# Substitutions in a minibinder against ribosomal protein bL9

A loop valine lies at the centre of this site on the large ribosomal subunit protein bL9 from Gammaproteobacteria. In the starting model, side chains from helices 3 and 4 of a 93-residue minibinder gather around it.

Target sequence: MKVILKESVNKLGKLGDIVNVKPGYARNCLIPQGHAVVANDASIEEFNKRKAELEKEAAQRLDVAKQLAEKLATLKLKLSVKSGEAGKLFGSVTTKDVLELFATHEVVLSKGQIRMPEEHIRYTGTHVITIKLHAEVHKDINLEIVSE

Starting binder sequence: DEKYKFLFFLKDEAEKISKLAKKGEIKKARRSLRRIIRALEEYLKKEDSKEIREVLRIAKQVEKIKNDKSFKQWVIYLLAQKLFELIKSMAEQ

A model of the two together, with the target as the first chain:
Amino acid sequence: MKVILKESVNKLGKLGDIVNVKPGYARNCLIPQGHAVVANDASIEEFNKRKAELEKEAAQRLDVAKQLAEKLATLKLKLSVKSGEAGKLFGSVTTKDVLELFATHEVVLSKGQIRMPEEHIRYTGTHVITIKLHAEVHKDINLEIVSE
Amino acid sequence: DEKYKFLFFLKDEAEKISKLAKKGEIKKARRSLRRIIRALEEYLKKEDSKEIREVLRIAKQVEKIKNDKSFKQWVIYLLAQKLFELIKSMAEQ
């Protein structure tokens, strides 16, 4: 009797494996306890479809990250702030300020995607920020801070 | 309780907006996004949360995107992901 394992079962297989077992073991142990389901064309197809969907979603996220990296390469990011003597800001540029700047270019990011410099941005001039677009895709971006 | 009613609404609406965007039904997706924003804002009146504020910011920034192709892209690959992450995080608390 063929069954699809819904979890790892010692000496039998891993989650998603299709294994042959004695019918009594399947009907009296594995299936009633929720450790397996009967493997038939419908259940096998459903499992493979779900796996394929997850792989497709992962590939789409990577593709979006690559497209965003290309868009970031074309951006000229300037942020106007109030400054005093020698270009010193009255405060600092925050992650929120950078997120809002990106949004004006139709780029929507989460806080976790932006790595600000360890030294706070307190002066006018060019500063480098790193954008994590994907585990495999990072981009260093120049941010120009100018006096209002 | 109020938390699980909110999470159930968000889960249903997050699935709906993703499906509508993939089908190219952008006007319906924009209406769904406004419902999501209202629900996030109403929950924040009862219980403040940095996590919910972050998702609300993302949702509002996506709402402002006038280009339909760009809107669709950001709904499918960022907003939906953040909504499901929020739902999972709150359900595990």

All structures and effects on binding described here are computed, not measured.

The valine is target V108, and its initial partners are binder Q61, V62, W74 and L78. Binder helix 3 also runs past target L99, A103 and L109 to K111, while helix 4 reaches the target helix bearing Q60, V64 and L68. Each round modifies the parent sequence, meaning the best design so far, and is judged against it.

## Round 1: K50->E/Q81->E

This pair of substitutions is predicted to improve binding. Binder position 50, in helix 3, has no steady contact here as either lysine or glutamate. In helix 4, Q81 also lacks a partner, but E81 forms a salt bridge with target R61. That charge pairing is a plausible source of the gain, although neither substitution is tested alone. Both enter the parent sequence.

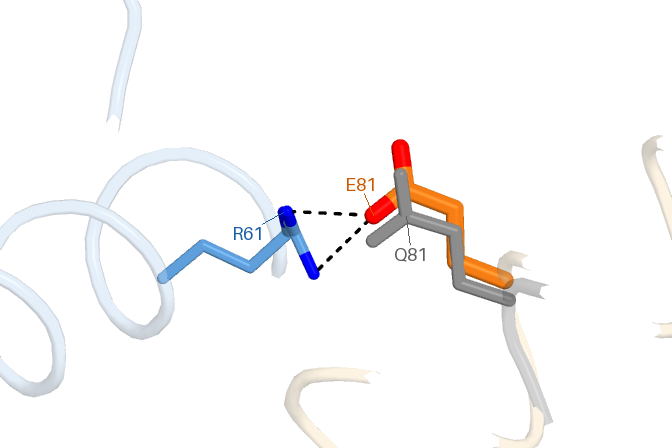
Q81->E beside target R61, with the old side chain in gray, the new one in orange and the target residue in blue. Only one of the repeated predictions is pictured each time, with dashes for its possible hydrogen bonds; the text goes by what most predictions agree on, which may be fewer bonds.

## Round 2: K66->F/Y77->R

Together, these changes are predicted to impair binding severely. In the parent sequence, loop residue K66 only grazes target E106. Binder Y77, in helix 4, rests against target V64 and L68, hydrogen-bonds to Q113 and the backbone of L133, and uses its own backbone to bond to R61. The variant cannot be placed reliably on the target. Arginine may suit a nonpolar patch near target R61 poorly, but either substitution could be responsible, and both are dropped.

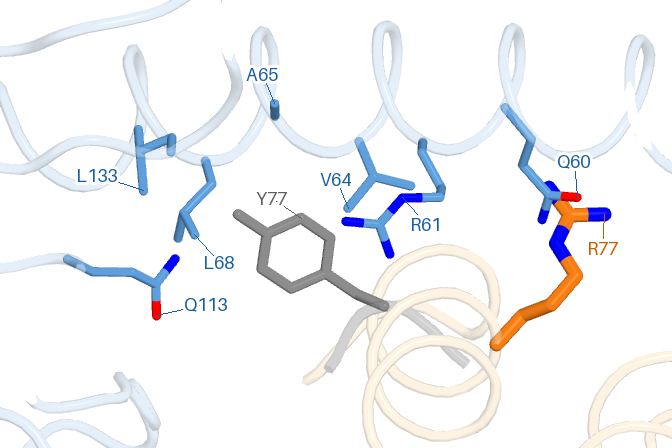
Y77->R laid onto the parent pose, with target residues including R61, V64, L68 and Q113.

## Round 3: I58->A/Y77->F

Binding is predicted to be greatly impaired by this pair. Binder I58, in helix 3, lies against target V108 and S110, and alanine removes most of that side chain. Phenylalanine keeps the ring at binder position 77 but lacks the hydroxyl needed for side-chain hydrogen bonds. No dependable complex emerges to show which loss matters, and the parent sequence stands.

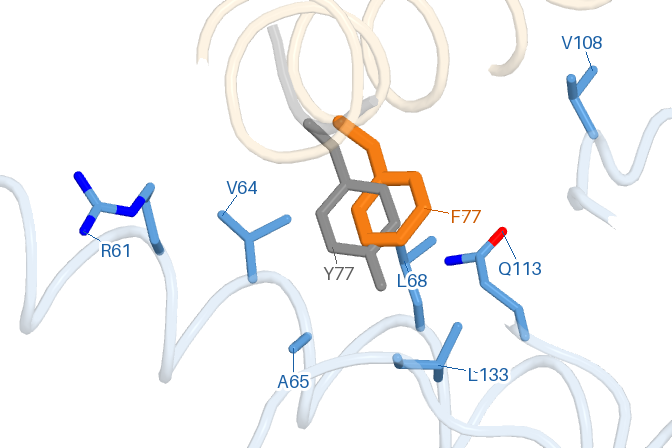
Y77->F among target residues including R61, V64, L68, Q113 and L133.

## Round 4: L78->F

Phenylalanine at binder position 78 is predicted to impair binding sharply. The original leucine extends from helix 4 to meet target V108 and L109, whereas the variant has no convincing placement. A larger, rigid ring probably does not fit the space against this loop. L78 stays.

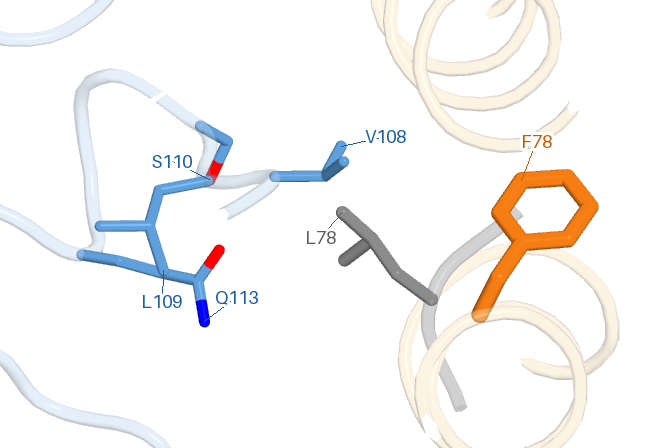
L78->F next to target V108, L109, S110 and Q113.

## Round 5: I65->V

Shortening this binder loop residue to valine is predicted to improve binding. Both side chains lean on target E106, so the differences lie elsewhere. The backbone of binder K66 gains a hydrogen bond to E106, and binder Y77 settles against target R61 while losing its bond to L133. Binder I58 loses contact with target V108. Removing a carbon may let the binder loop sit more comfortably against E106, and V65 is carried forward.

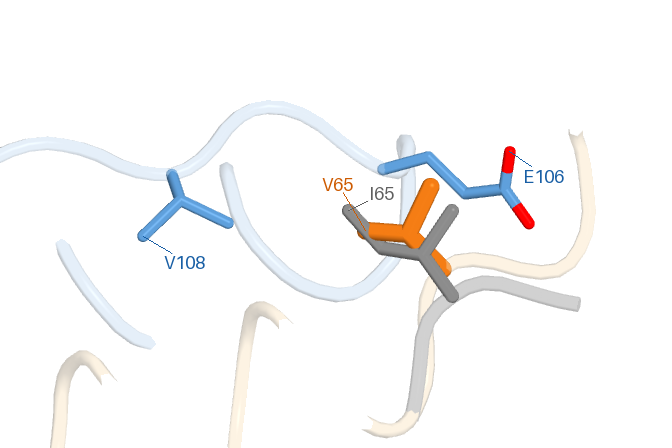
I65->V with target E106 and V108.

## Round 6: L78->I

The move to isoleucine is predicted to impair binding. Binder I78 keeps leucine's contacts with target V108 and L109 and adds S110. Binder I58 returns to V108, while binder Y77 trades its packing against target R61 for contact with L68 and a bond to the L133 backbone. These contacts do not readily explain the decline, though branching close to the backbone may suit helix 4 less well. The parent sequence keeps leucine.

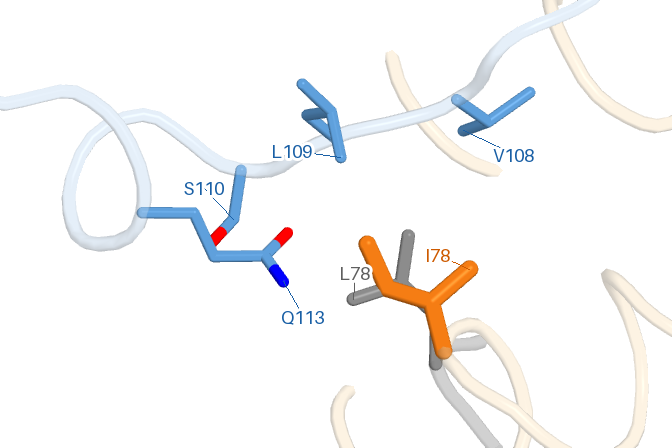
L78->I alongside target V108, L109, S110 and Q113.

## Round 7: V62->Y

A large impairment of binding is predicted for tyrosine at binder position 62. The compact valine in helix 3 sits directly against target V108, and with tyrosine the binder finds no well-defined position. The likely cause is crowding at the centre of the interface. The substitution is discarded.

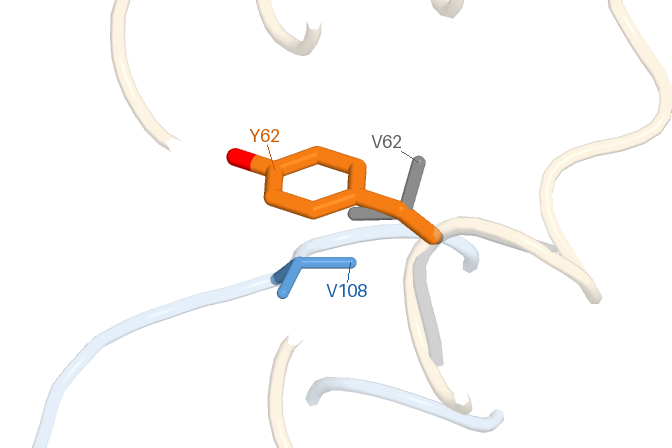
V62->Y superimposed on the parent pose near target V108.

## Round 8: K66->F

On its own, K66->F is predicted to impair binding strongly. Binder K66 bonds to target E106 through its backbone, which phenylalanine could also do in principle, yet the variant yields no trustworthy complex. Lysine's charge may matter near the acidic E106, or the ring may disturb the binder loop. This change could therefore have contributed to the result of round 2. K66 remains.

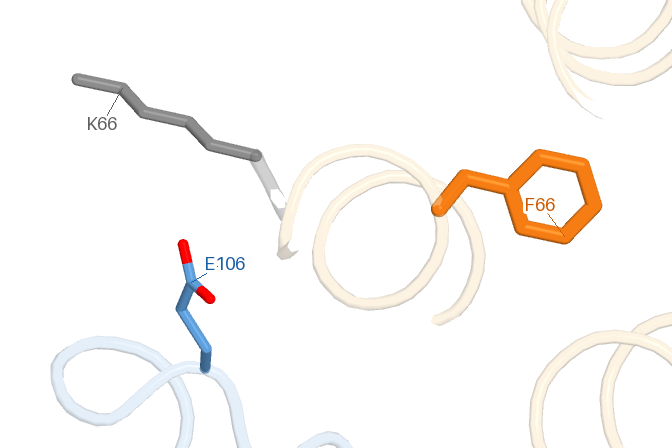
K66->F laid onto the parent pose beside target E106.

## Round 9: W74->Q

Replacing this helix 4 tryptophan with glutamine is predicted to improve binding. Binder W74 touches target L68, V107 and V108 and hydrogen-bonds to the backbone of E106. Q74 gives up L68 and V107, stays against V108, and bonds to the backbones of both E106 and V108. Binder I58 also regains its contact with V108.

A glutamine amide can both donate and accept hydrogen bonds, which may suit the exposed backbone of this target loop better than a broad ring does. Q74 joins the parent sequence.

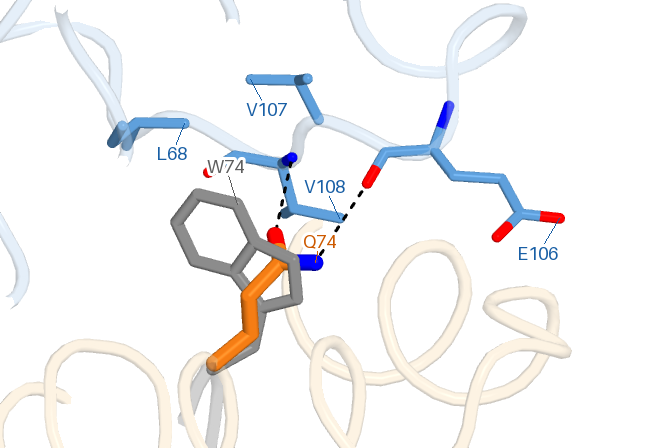
W74->Q with target L68, E106, V107 and V108.

## Round 10: K69->G

Glycine at binder position 69 is predicted to impair binding substantially. K69 merely brushes target Q67, and G69 has no lasting contact. Further along helix 4, however, binder Q74 loses its bonds to the target E106 and V108 backbones and meets V64. Binder F71 picks up target Q67 and L68, and binder I58 leaves V108. Glycine may loosen the helix enough to displace its contacting residues, and it is not retained.

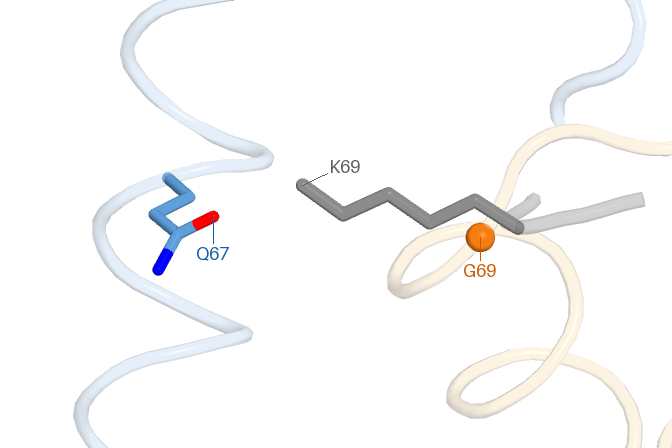
K69->G near target Q67.

## Round 11: K66->R

Predicted binding is essentially unchanged with arginine at binder position 66. R66 makes the same backbone hydrogen bond to target E106 as lysine. Set beside phenylalanine, this suggests that a long, positively charged side chain suits the loop. With no clear gain, the parent sequence keeps K66.

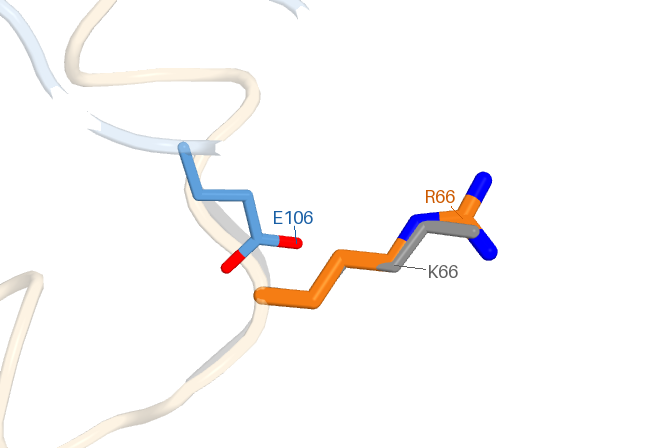
K66->R next to target E106.

## Round 12: I58->W

Tryptophan in place of binder I58 is predicted to impair binding heavily. Isoleucine fits against target V108 and S110, but the variant cannot be positioned with any certainty. The bulky indole probably holds helix 3 away from the target loop. I58 is kept.

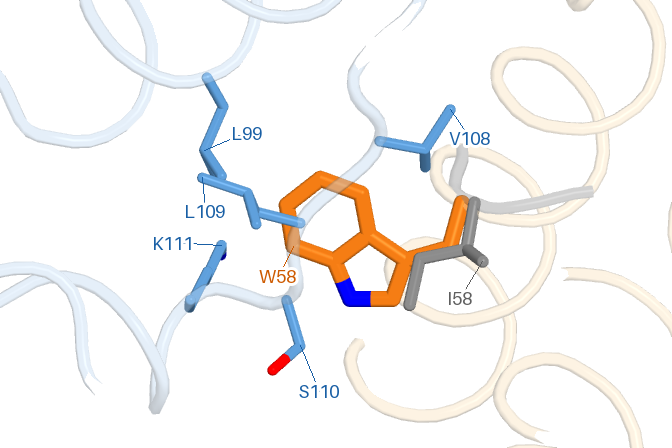
I58->W overlaid on the parent pose, with target L99 and V108 through K111.

## Round 13: E54->P/Y77->H

This combination is predicted to impair binding by a wide margin. Binder E54 lies against target K111 and hydrogen-bonds to its backbone, and P54 does neither. Binder H77 preserves tyrosine's contacts with target R61 and V64. Proline, which can also distort helix 3, is the likelier cause, but a cost from the more polar histidine cannot be excluded. Neither is adopted.

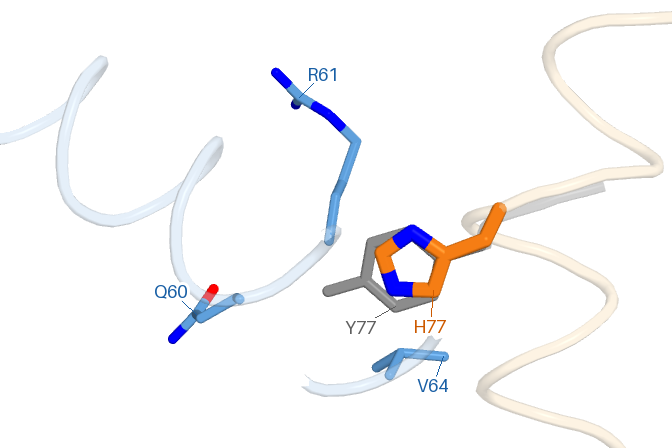
Y77->H beside target Q60, R61 and V64.

## Round 14: I58->Q

With glutamine at binder position 58, binding is predicted to be severely impaired. Q58 still meets target V108 but loses S110, and the binder shifts. Binder E54 separates from target K111 and binder R57 from target L99, while binder S70 and Q74 make new contacts with target E106. Since tryptophan also fares poorly, this position appears to need both moderate size and nonpolar character to seat helix 3. The parent sequence is unchanged.

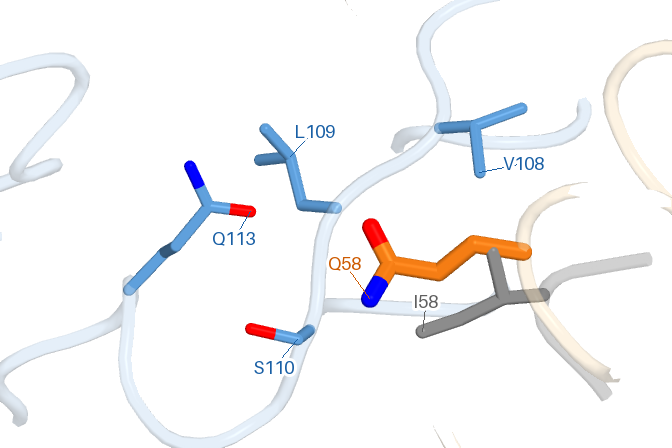
I58->Q with target V108, L109, S110 and Q113.

## Round 15: K66->A

Trimming binder K66 to alanine is predicted to impair binding greatly. The backbone atoms that bond to target E106 are still present, but no reliable arrangement of the complex results. Bulk alone cannot account for the behaviour of this position, because small and large nonpolar residues both fare badly while arginine is tolerated. Attraction to E106 would fit all of them, although no salt bridge is seen. Lysine stays.

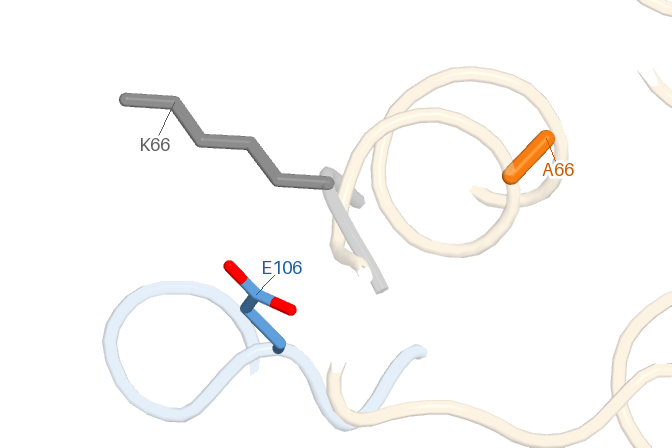
K66->A superimposed on the parent pose beside target E106.

## Round 16: Y77->F

Taken alone, Y77->F is predicted to leave binding about the same. Binder F77 keeps tyrosine's packing against target R61 and V64 and adds Q60, so the hydroxyl seems dispensable here. This points toward I58->A as the problem in round 3, though only tentatively, because Y77 makes hydrogen bonds in that earlier parent sequence. Y77 is retained.

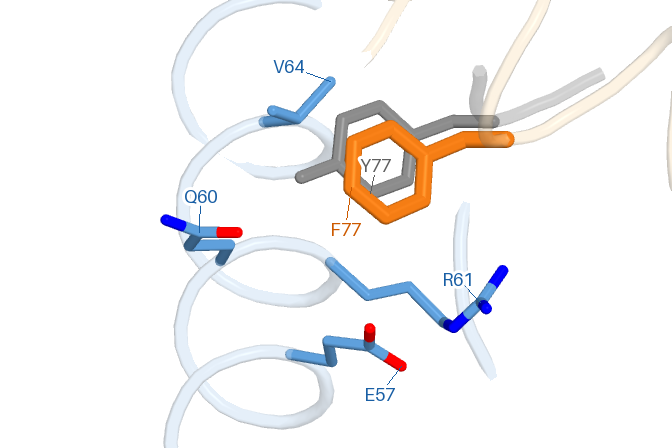
Y77->F among target E57, Q60, R61 and V64.

## Round 17: Q73->L

No appreciable change in binding is predicted for leucine at binder position 73. Q73, in helix 4, skims target V64 and Q67, and L73 makes only glancing contact with V64. The position is probably too peripheral for a nonpolar side chain to bury much surface. The parent sequence keeps Q73.

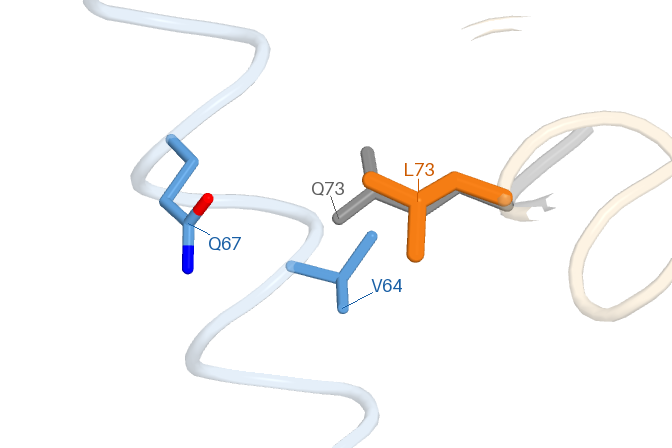
Q73->L near target V64 and Q67.

## The resulting design: K50->E/I65->V/W74->Q/Q81->E

The best design overall is the one from round 9. Its substitutions together are predicted to improve binding greatly over the start, and its interface is modelled with confidence. In this complex, binder E50 forms a salt bridge with target K111, a contact not seen when the glutamate is first introduced.

Final binder sequence: DEKYKFLFFLKDEAEKISKLAKKGEIKKARRSLRRIIRALEEYLKKEDSEEIREVLRIAKQVEKVKNDKSFKQQVIYLLAEKLFELIKSMAEQ

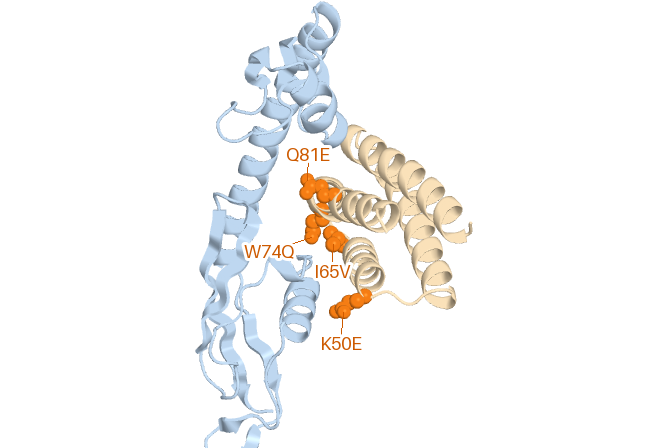
The whole final complex, with the target in pale blue, the binder in pale orange and the side chains that differ from the start as orange spheres.

## What bL9 wants from a binder

The predictions favor closely fitted aliphatic side chains around target V108, supplied by binder I58, V62 and L78. They also favor hydrogen bonds to the backbone of that stretch of the target: from binder Q74 to E106 and V108, from binder R57 to L109, and from binder E54 to K111. Binder Q61 adds packing against target A103 and V108, though it and R57 are never varied.

In the binder loop beside target E106, valine is preferred to isoleucine at 65, and lysine or arginine suits 66. Tyrosine or phenylalanine at binder position 77 covers target R61 and V64. Glutamates at binder positions 50 and 81, favored as a pair, complement target K111 and R61.

The predictions argue against aromatic rings at binder positions 58, 62 and 78, glutamine at 58, isoleucine at 78, and nonpolar residues at 66. They also disfavor helix-weakening residues, namely glycine at 69 and, less certainly, proline at 54.